# An antibody Fv against a cyanobacterial MpsC domain

The target comes from the Na+-translocating membrane potential-generating system MpsC domain-containing protein of Cyanophyceae.

Target sequence: MITEDLLAREFTRIIRQYYPTVGELLDGCYVKVIVSFWGKPPKRIRYVGIYCSEEIMPHIKAEKEIFREIADNMGLMQVVFLNASRLLRDPKSTLKNADPRLWLELHFIAA

Starting antibody Fv: VH: QVQLVESGGGVVQPGRSLRLSCAASGFTISSRFMHWVRQAPGKGLEWVAVMVGSESKTDYVDSVKGRFTISRDNSKNTLYLQMNRLRAEDTAVYYCARIRIQLVETDDDDDYRRMDVWGQGTTVTVSS VL: DIQMTQSPSSLSASVGDRVTITCRASQGSENYQGWYQQKPGKAPKRLIYATSNLASGVPSRFSGSGSGTEFTLTISSVQPEDFVTYYCLQHYNKTWTFGGGTKVEIK

Here is the predicted structure of the unmutated complex.
Amino acid sequence: MITEDLLAREFTRIIRQYYPTVGELLDGCYVKVIVSFWGKPPKRIRYVGIYCSEEIMPHIKAEKEIFREIADNMGLMQVVFLNASRLLRDPKSTLKNADPRLWLELHFIAA
Amino acid sequence: QVQLVESGGGVVQPGRSLRLSCAASGFTISSRFMHWVRQAPGKGLEWVAVMVGSESKTDYVDSVKGRFTISRDNSKNTLYLQMNRLRAEDTAVYYCARIRIQLVETDDDDDYRRMDVWGQGTTVTVSS
Amino acid sequence: DIQMTQSPSSLSASVGDRVTITCRASQGSENYQGWYQQKPGKAPKRLIYATSNLASGVPSRFSGSGSGTEFTLTISSVQPEDFVTYYCLQHYNKTWTFGGGTKVEIK
Repeated sequence: MITEDLLAREFTRIIRQYYPTVGELLDGCYVKVIVSFWGKPPKRIRYVGIYCSEEIMPHIKAEKEIFREIADNMGLMQVVFLNASRLLRDPKSTLKNADPRLWLELHFIAA
Repeated sequence: QVQLVESGGGVVQPGRSLRLSCAASGFTISSRFMHWVRQAPGKGLEWVAVMVGSESKTDYVDSVKGRFTISRDNSKNTLYLQMNRLRAEDTAVYYCARIRIQLVETDDDDDYRRMDVWGQGTTVTVSS
Repeated sequence: DIQMTQSPSSLSASVGDRVTITCRASQGSENYQGWYQQKPGKAPKRLIYATSNLASGVPSRFSGSGSGTEFTLTISSVQPEDFVTYYCLQHYNKTWTFGGGTKVEIK
């Protein structure tokens, strides 16, 4: 069964396979496949979230076309870049309760 | 409407060279996995080469390494296969294809941008 | 390069029969194993991706299974349009390998 976790791991693995130096940038990131529903009737879309620290963000964004290429070839809608440090600083966030795994992963990459 | 059209096939003697072209329309080849696949008379499909994405990474089946070169011209939206030192066993119909690494299908009913696309093929015959 | 052994090379069946085709790969990953159908004079069409996932628009009578290096395509009840040729495909270590093909013929 194809899960979001499998898709995220395979996205990372394919990047490392074809673009090894770009893949090394992902060692400092957390990659997640996110499911969203939009439109009427609702259509399921899947996209890649690349969470990284403020420090790494410019380096990751410099390779955006490679990330988008691989995501598109896998059937993923798009790639978004998310600031882990900013997400953890949000005092109104419910992230720890809503997605405890993501909350933990963001702490690892933002430390 | 997405389409691939191959050309440049013909009859050549062993040891000679031939260049195949694949004109793409309806999409831009520069960010896609583009392939050459061949089919010998009465035989099955054999993958030949791939050109991957923005940095033009390439790979080949062992039997053509060092003899064939895949390339593209982005301004003409055209993929090429340069075939050198041709052998009788290279005789085949050569297909150009956009084949993706697919792990999931979207719910988008008409996303033709993500479908596999194949050309009609061009015939290469290598004989003395 | 990966060696792919597809069997049988041909088989005969009647409409309504259950048909099974097997591929064995020297190396591989179930994530990038798939099955293609090719009608005479036509380009191949993807039926199955990632071993067991049905491609969009493909009838539910087609199914795939397998793991490691052995994979199976099954047609639960063969229809008249299914008497064509089938290929397995494997993507591994940046190379792509088709099986030798299986022609399904009407009995």

Antibody residues carry the prefix H: for the heavy chain or L: for the light chain, and target residues have none. Numbering is sequential along each chain. All structures and outcomes here are computed predictions, and none has been checked by experiment.

The site is built largely from two helical stretches of the target. One presents Glu10, Ile14, Gln17 and Tyr18, followed by Tyr19 in a loop. The other is strongly acidic, carrying Glu63, Glu65, Glu69 and Asp72. In the starting model, the light chain meets the first stretch, CDR-H2 reaches between the tyrosines and the acidic helix, and CDR-H3 runs past Met74 toward a basic strand bearing Lys43, Arg44 and Arg46.

Each trial is compared with the parent sequence, meaning the best design up to that point.

## Trial 1. L:Asn31 to Glu

Changing L:Asn31 to Glu leaves the score about level, and the parent sequence stays. The asparagine, in CDR-L1, rests against Glu10, whereas the glutamate sets a second negative charge beside it. Repulsion might be expected, but no net penalty appears. New backbone hydrogen bonds from the heavy chain to Tyr19 and Asn73 may compensate, although other contacts are lost.

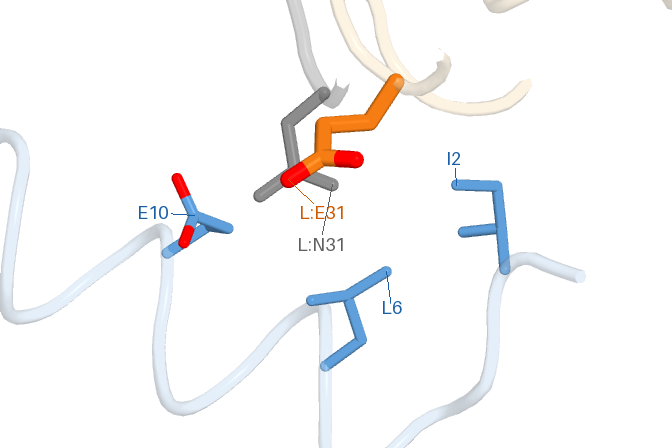
L:Asn31 to Glu, with the old side chain in gray, the new one in orange, and target residues Ile2, Leu6 and Glu10 in blue. In every panel, a dashed line is a polar contact in that particular model; some don't hold up in repeat predictions, and the text doesn't count them.

## Trial 2. H:Glu55 to Arg and L:Asn31 to Tyr

With H:Glu55 changed to Arg and L:Asn31 to Tyr, the design is far superior by the score and becomes the parent sequence. In CDR-H2, the glutamate lies against Tyr19 and Ile66, close to the like charge of Glu63. Arginine keeps that packing and forms a salt bridge with Glu63. In CDR-L1, the larger tyrosine covers Leu6 as well as Glu10. Both changes make chemical sense, but their contributions cannot be separated.

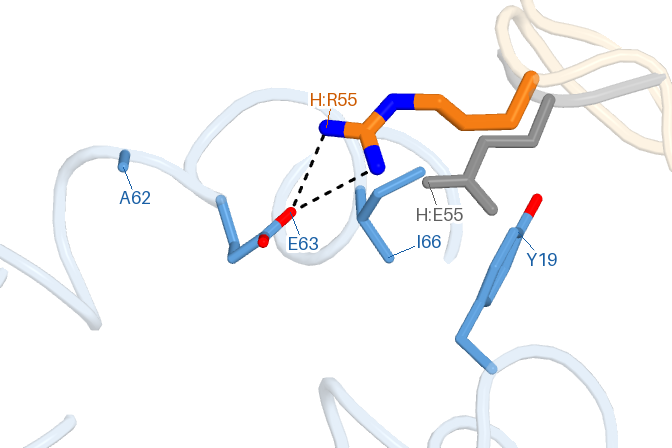
H:Glu55 to Arg among Tyr19, Ala62, Glu63 and Ile66.

## Trial 3. H:Val52 to Ala

H:Val52 to Ala is inferior by the score and is dropped. The branched valine in CDR-H2 sits against Tyr18, while alanine only grazes Tyr18, Tyr19 and Glu69. H:Ile101 picks up contact with Tyr18, but this apparently does not replace the nonpolar surface that valine supplies.

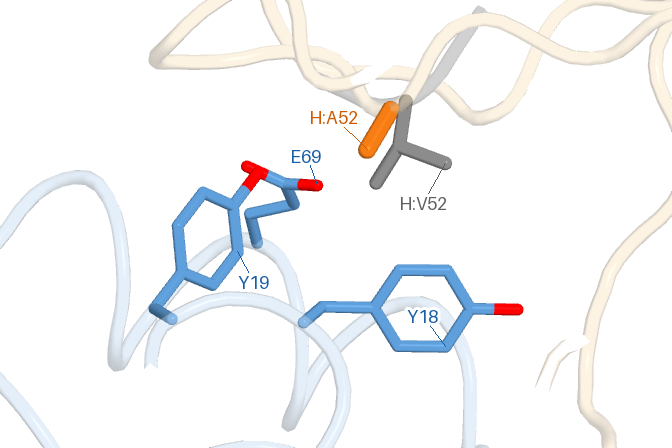
H:Val52 to Ala beside Tyr18, Tyr19 and Glu69.

## Trial 4. H:Lys57 to Arg

The score is essentially unmoved by H:Lys57 to Arg, so the lysine remains. Both side chains reach from CDR-H2 to lie along Tyr19, and arginine adds a hydrogen bond to the backbone of Tyr18. L:Trp96 also bonds to Tyr18, while L:Tyr31 loses its packing against Glu10. Additional hydrogen bonds need not improve an interface as a whole.

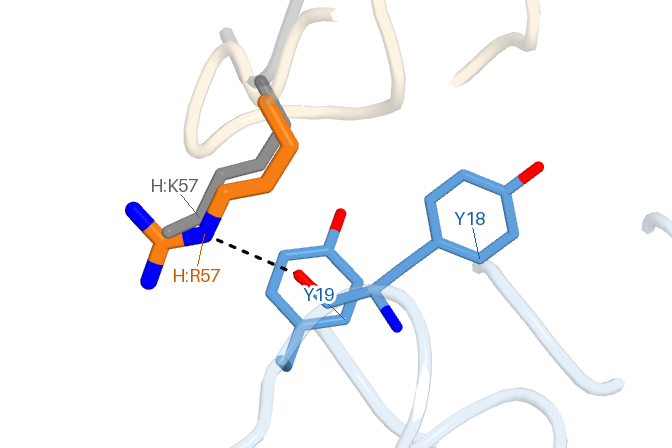
H:Lys57 to Arg next to Tyr18 and Tyr19.

## Trial 5. H:Asp108 to Gln and L:Tyr31 to Glu

Combining H:Asp108 to Gln with L:Tyr31 to Glu gives a design far inferior by the score, and neither change is kept. The CDR-H3 position is peripheral: aspartate brushes Lys43 and glutamine brushes Met77. L:Glu31 still touches Leu6, but trades packing against Glu10 for a close approach of like charges.

The light-chain change is the likelier cause, though it is not isolated. Since glutamate and asparagine are about equal in trial 1, losing the tyrosine may matter more than adding the charge.

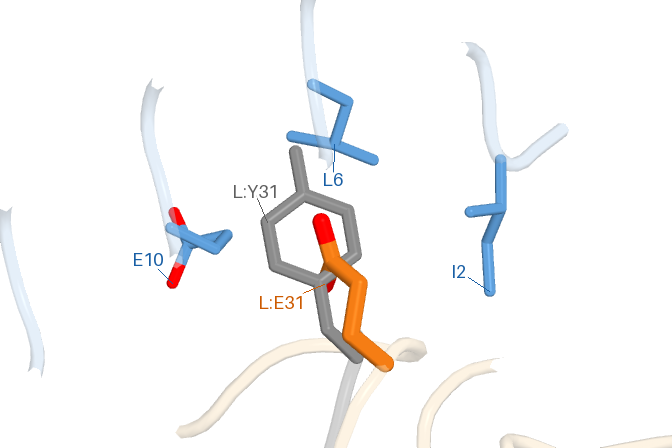
L:Tyr31 to Glu near Ile2, Leu6 and Glu10.

## Trial 6. H:Gly53 to Phe

H:Gly53 to Phe is inferior by a wide margin on the score and is discarded. Glycine makes only glancing contact with Tyr19 and Glu69, whereas phenylalanine presses against Glu65 and Glu69. Its CDR-H2 neighbors gain contacts with Tyr19, but H:Ser54 loses its side-chain hydrogen bond to Glu69 and H:Arg55 leaves Ile66. The ring probably displaces the loop, and it offers the two carboxylates no hydrogen-bond donor.

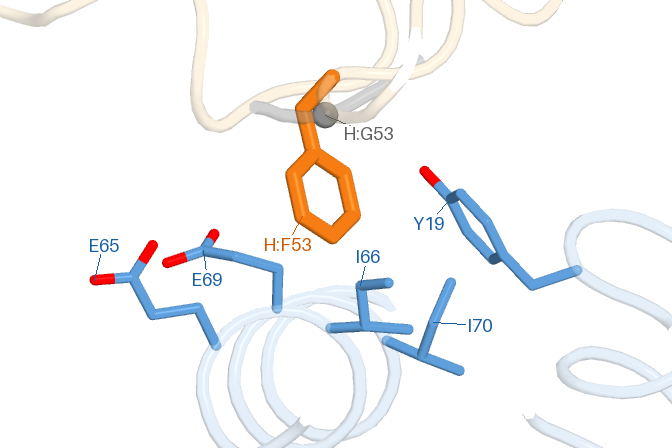
H:Gly53 to Phe with Tyr19, Glu65, Ile66, Glu69 and Ile70.

## Trial 7. H:Ser54 to Ala

By the score, H:Ser54 to Ala is inferior, and the serine stays. Its hydroxyl forms hydrogen bonds with Glu65 and Glu69, and its backbone also bonds to Glu69. Alanine retains only the backbone bond. The missing hydroxyl is the simplest explanation, since a small donor suits a position between carboxylates.

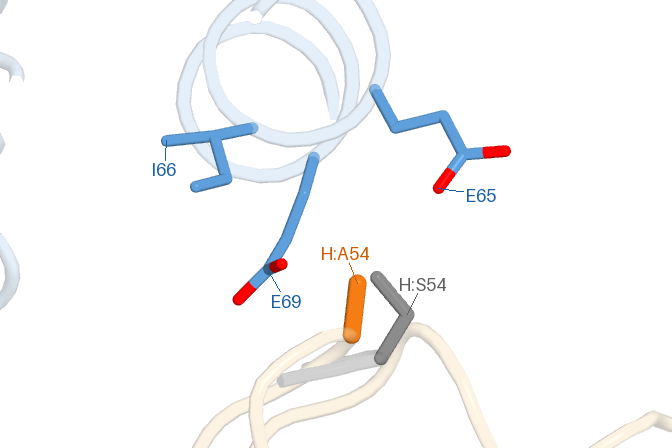
H:Ser54 to Ala facing Glu65, Ile66 and Glu69.

## Trial 8. L:Lys94 to Phe

Changing L:Lys94 to Phe makes the design far inferior by the score, so the parent sequence stands. The CDR-L3 lysine lies across Gln17 and Tyr18. Phenylalanine instead meets Ile14 and Tyr18, with a backbone hydrogen bond to the latter. Meanwhile, H:Phe33 loses its packing against Tyr18, H:Ile101 against Ile14, and H:Leu103 against Glu10. The new ring seems to compete for a hydrophobic patch that the heavy chain already covers.

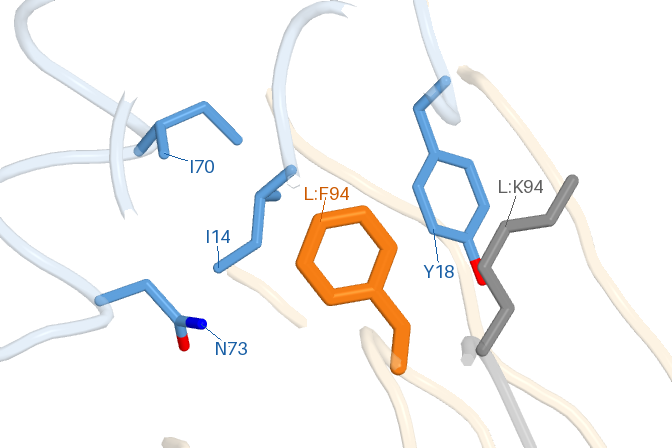
L:Lys94 to Phe near Ile14, Tyr18, Ile70 and Asn73, with the old binder superposed on the new pose.

## Trial 9. H:Ser31 to Arg and L:Tyr31 to Asp

The pair H:Ser31 to Arg and L:Tyr31 to Asp is far inferior by the score and is set aside. In CDR-H1, arginine preserves the contact with Glu69 and adds a backbone hydrogen bond to Asn73. In CDR-L1, aspartate gives up the packing against Leu6 and Glu10 and brings its negative charge near Glu10. The adjacent L:Tyr32 also loses its hydrogen bond and packing with Glu10. The resemblance to trial 5 points to the loss of L:Tyr31, although a second change again prevents a firm assignment.

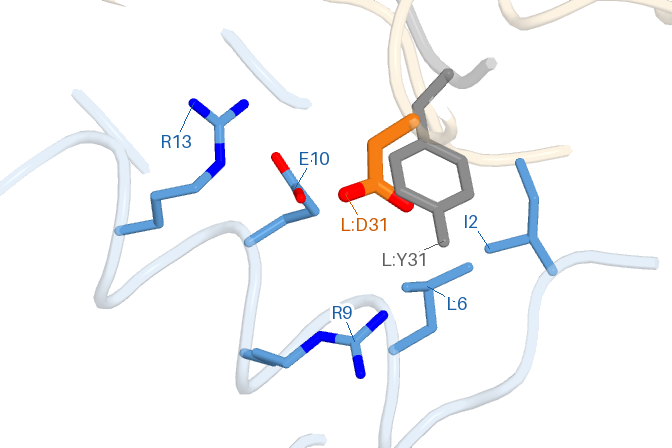
L:Tyr31 to Asp with Ile2, Leu6, Arg9, Glu10 and Arg13.

## Trial 10. L:Lys94 to Arg

L:Lys94 to Arg is superior by the score and enters the parent sequence. Arginine lies across Gln17 and Tyr18 as lysine does, and adds a hydrogen bond to the backbone of Gln17. No other contacts change. The likely advantage is a polar bond gained without the disruption that accompanies phenylalanine at this position.

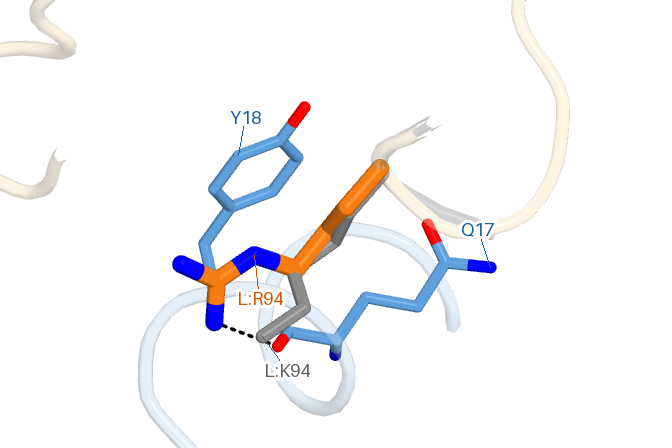
L:Lys94 to Arg beside Gln17 and Tyr18.

## Trial 11. H:Lys57 to Arg

On the updated parent sequence, H:Lys57 to Arg again scores about even and is not adopted. Arginine keeps the contact with Tyr19 and bonds to the backbone of Tyr18, this time with nothing lost elsewhere. The contacts do not explain why this bond brings no gain when a similar one in trial 10 appears to.

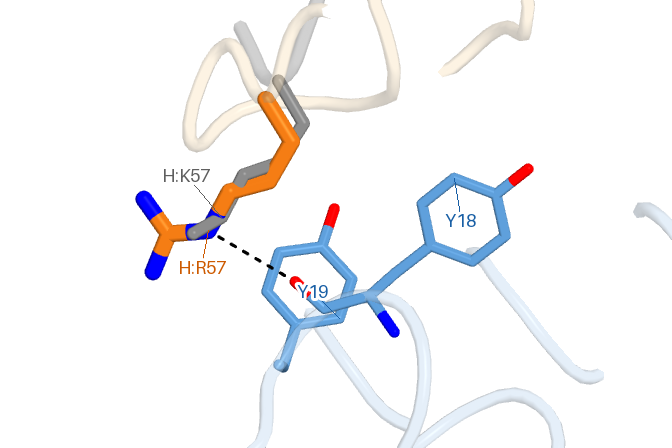
H:Lys57 to Arg alongside Tyr18 and Tyr19.

## Trial 12. H:Ser54 to Ala

With L:Arg94 present, H:Ser54 to Ala is still inferior by the score and is rejected. Alanine now rests against Glu65 and keeps the backbone bond to Glu69, but the hydroxyl's bonds to both glutamates are gone. Contact from a methyl group appears to be a poor substitute on this acidic surface.

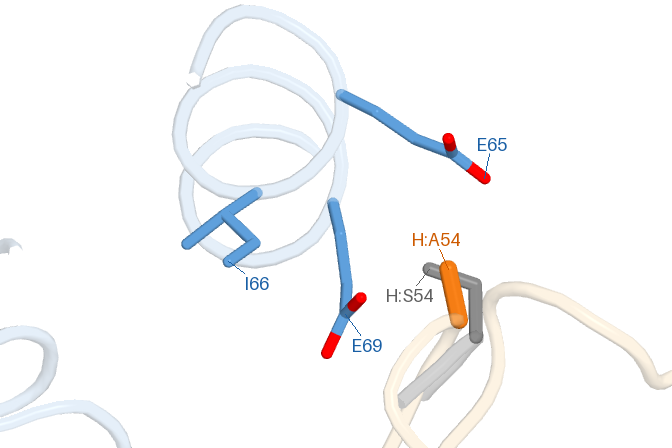
H:Ser54 to Ala near Glu65, Ile66 and Glu69.

## Trial 13. H:Glu105 to Lys

H:Glu105 to Lys makes no appreciable difference to the score, and the glutamate is retained. Either residue bonds to Arg46 through its own backbone, which may be why this CDR-H3 position tolerates a charge reversal beside a basic strand. Nearby, H:Arg100 and H:Val104 lose hydrogen bonds and H:Val104 gains contact with Ile2, without a clear net effect.

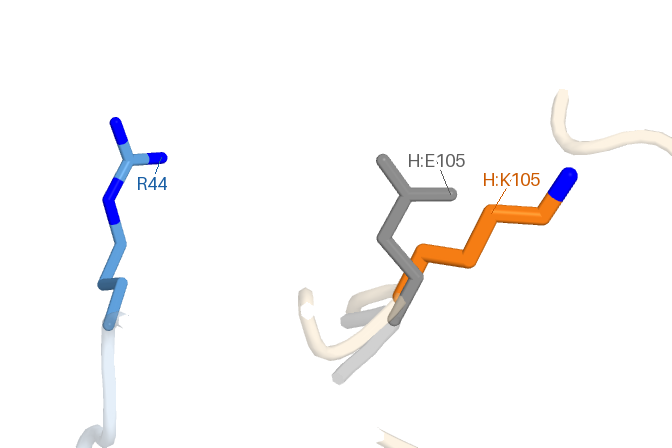
H:Glu105 to Lys beside Arg44.

## Trial 14. H:Val52 to Ala

Repeated on the current parent sequence, H:Val52 to Ala is once more inferior by the score, so valine stays. Here alanine does remain against Tyr18, and H:Asp107 and H:Asp108 gain salt bridges to Arg44 and Lys43, respectively. H:Ser31 loses contact with Glu69, as in trial 3, and H:Ile101 shifts from Met74 to Tyr18. These mixed changes give no clear explanation, though alanine may simply fill the space less well.

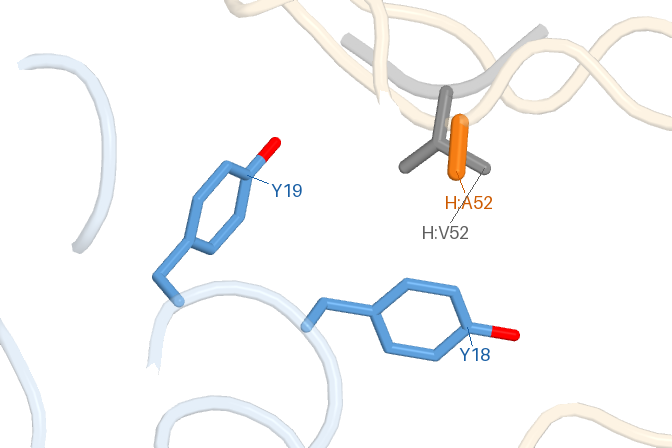
H:Val52 to Ala next to Tyr18 and Tyr19.

## Trial 15. H:Val52 to Ala and H:Ser54 to Ala

Together, H:Val52 to Ala and H:Ser54 to Ala are inferior by the score, and the parent sequence is unchanged. H:Ala52 no longer reaches Tyr18. H:Ala54 settles against Glu65, Ile66 and Glu69, but lacks the side-chain hydrogen bonds. Each change is unfavorable alone, and the extra packing at H:Ala54 does not rescue the pair.

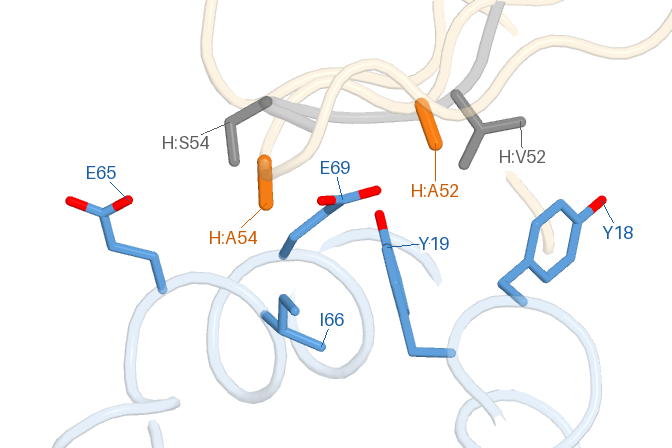
H:Val52 to Ala and H:Ser54 to Ala with Tyr18, Tyr19, Glu65, Ile66 and Glu69.

## Trial 16. H:Arg32 to Asn

Changing H:Arg32 to Asn yields a design superior by the score, and the change is kept. The CDR-H1 arginine forms a salt bridge with Asp72, whereas asparagine only skims Asn73, so the contacts do not account for the gain. Asp72 is paired with H:Arg113 in the resulting model. One possibility is that a further arginine nearby is redundant and crowds positive charges together.

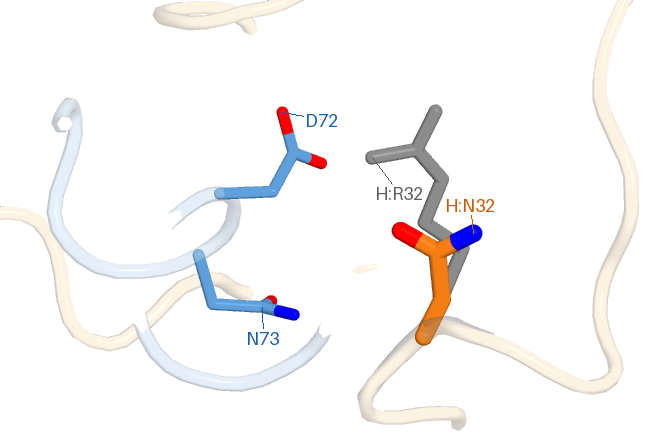
H:Arg32 to Asn near Asp72 and Asn73.

## The resulting design

The best design is that of trial 16, which is far superior to the start by the score and has a confidently predicted interface. It carries H:Arg32 to Asn, H:Glu55 to Arg, L:Asn31 to Tyr and L:Lys94 to Arg.

Final sequence: VH: QVQLVESGGGVVQPGRSLRLSCAASGFTISSNFMHWVRQAPGKGLEWVAVMVGSRSKTDYVDSVKGRFTISRDNSKNTLYLQMNRLRAEDTAVYYCARIRIQLVETDDDDDYRRMDVWGQGTTVTVSS VL: DIQMTQSPSSLSASVGDRVTITCRASQGSEYYQGWYQQKPGKAPKRLIYATSNLASGVPSRFSGSGSGTEFTLTISSVQPEDFVTYYCLQHYNRTWTFGGGTKVEIK

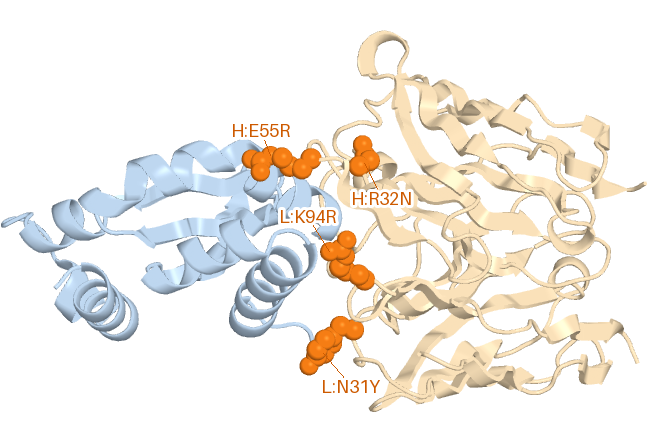
The final complex, with the target in pale blue, the binder in pale orange, and side chains that differ from the start as orange spheres.

## What this target wants from a binder

The modelled interface rests on nonpolar packing: H:Phe33 and H:Val52 against Tyr18, H:Ile101 against Ile14, and H:Leu103 and H:Val104 against Leu7. CDR-H3 also pairs its backbone with that of Asn73 and Met74. Of these binder positions only H:Val52 is varied, and the predictions consistently favor valine over alanine.

Along the acidic helix, they favor glycine over a bulky ring at H:53 and a hydroxyl at H:54 for Glu65 and Glu69. H:Arg55 opposite Glu63 and L:Tyr31 over Leu6 and Glu10 are favored as a pair. At L:94, arginine is preferred, probably because it both packs and donates a hydrogen bond to the Gln17 backbone. Charge pairing is not a universal guide, since neutral asparagine outranks a salt-bridging arginine at H:32. Lysine and arginine serve about equally at H:57, as do glutamate and lysine at H:105.

The predictions argue against trimming H:Val52 or H:Ser54 to alanine, placing phenylalanine at H:53 or L:94 where it disturbs neighboring contacts, and, on the evidence of paired changes, exchanging L:Tyr31 for an acidic residue.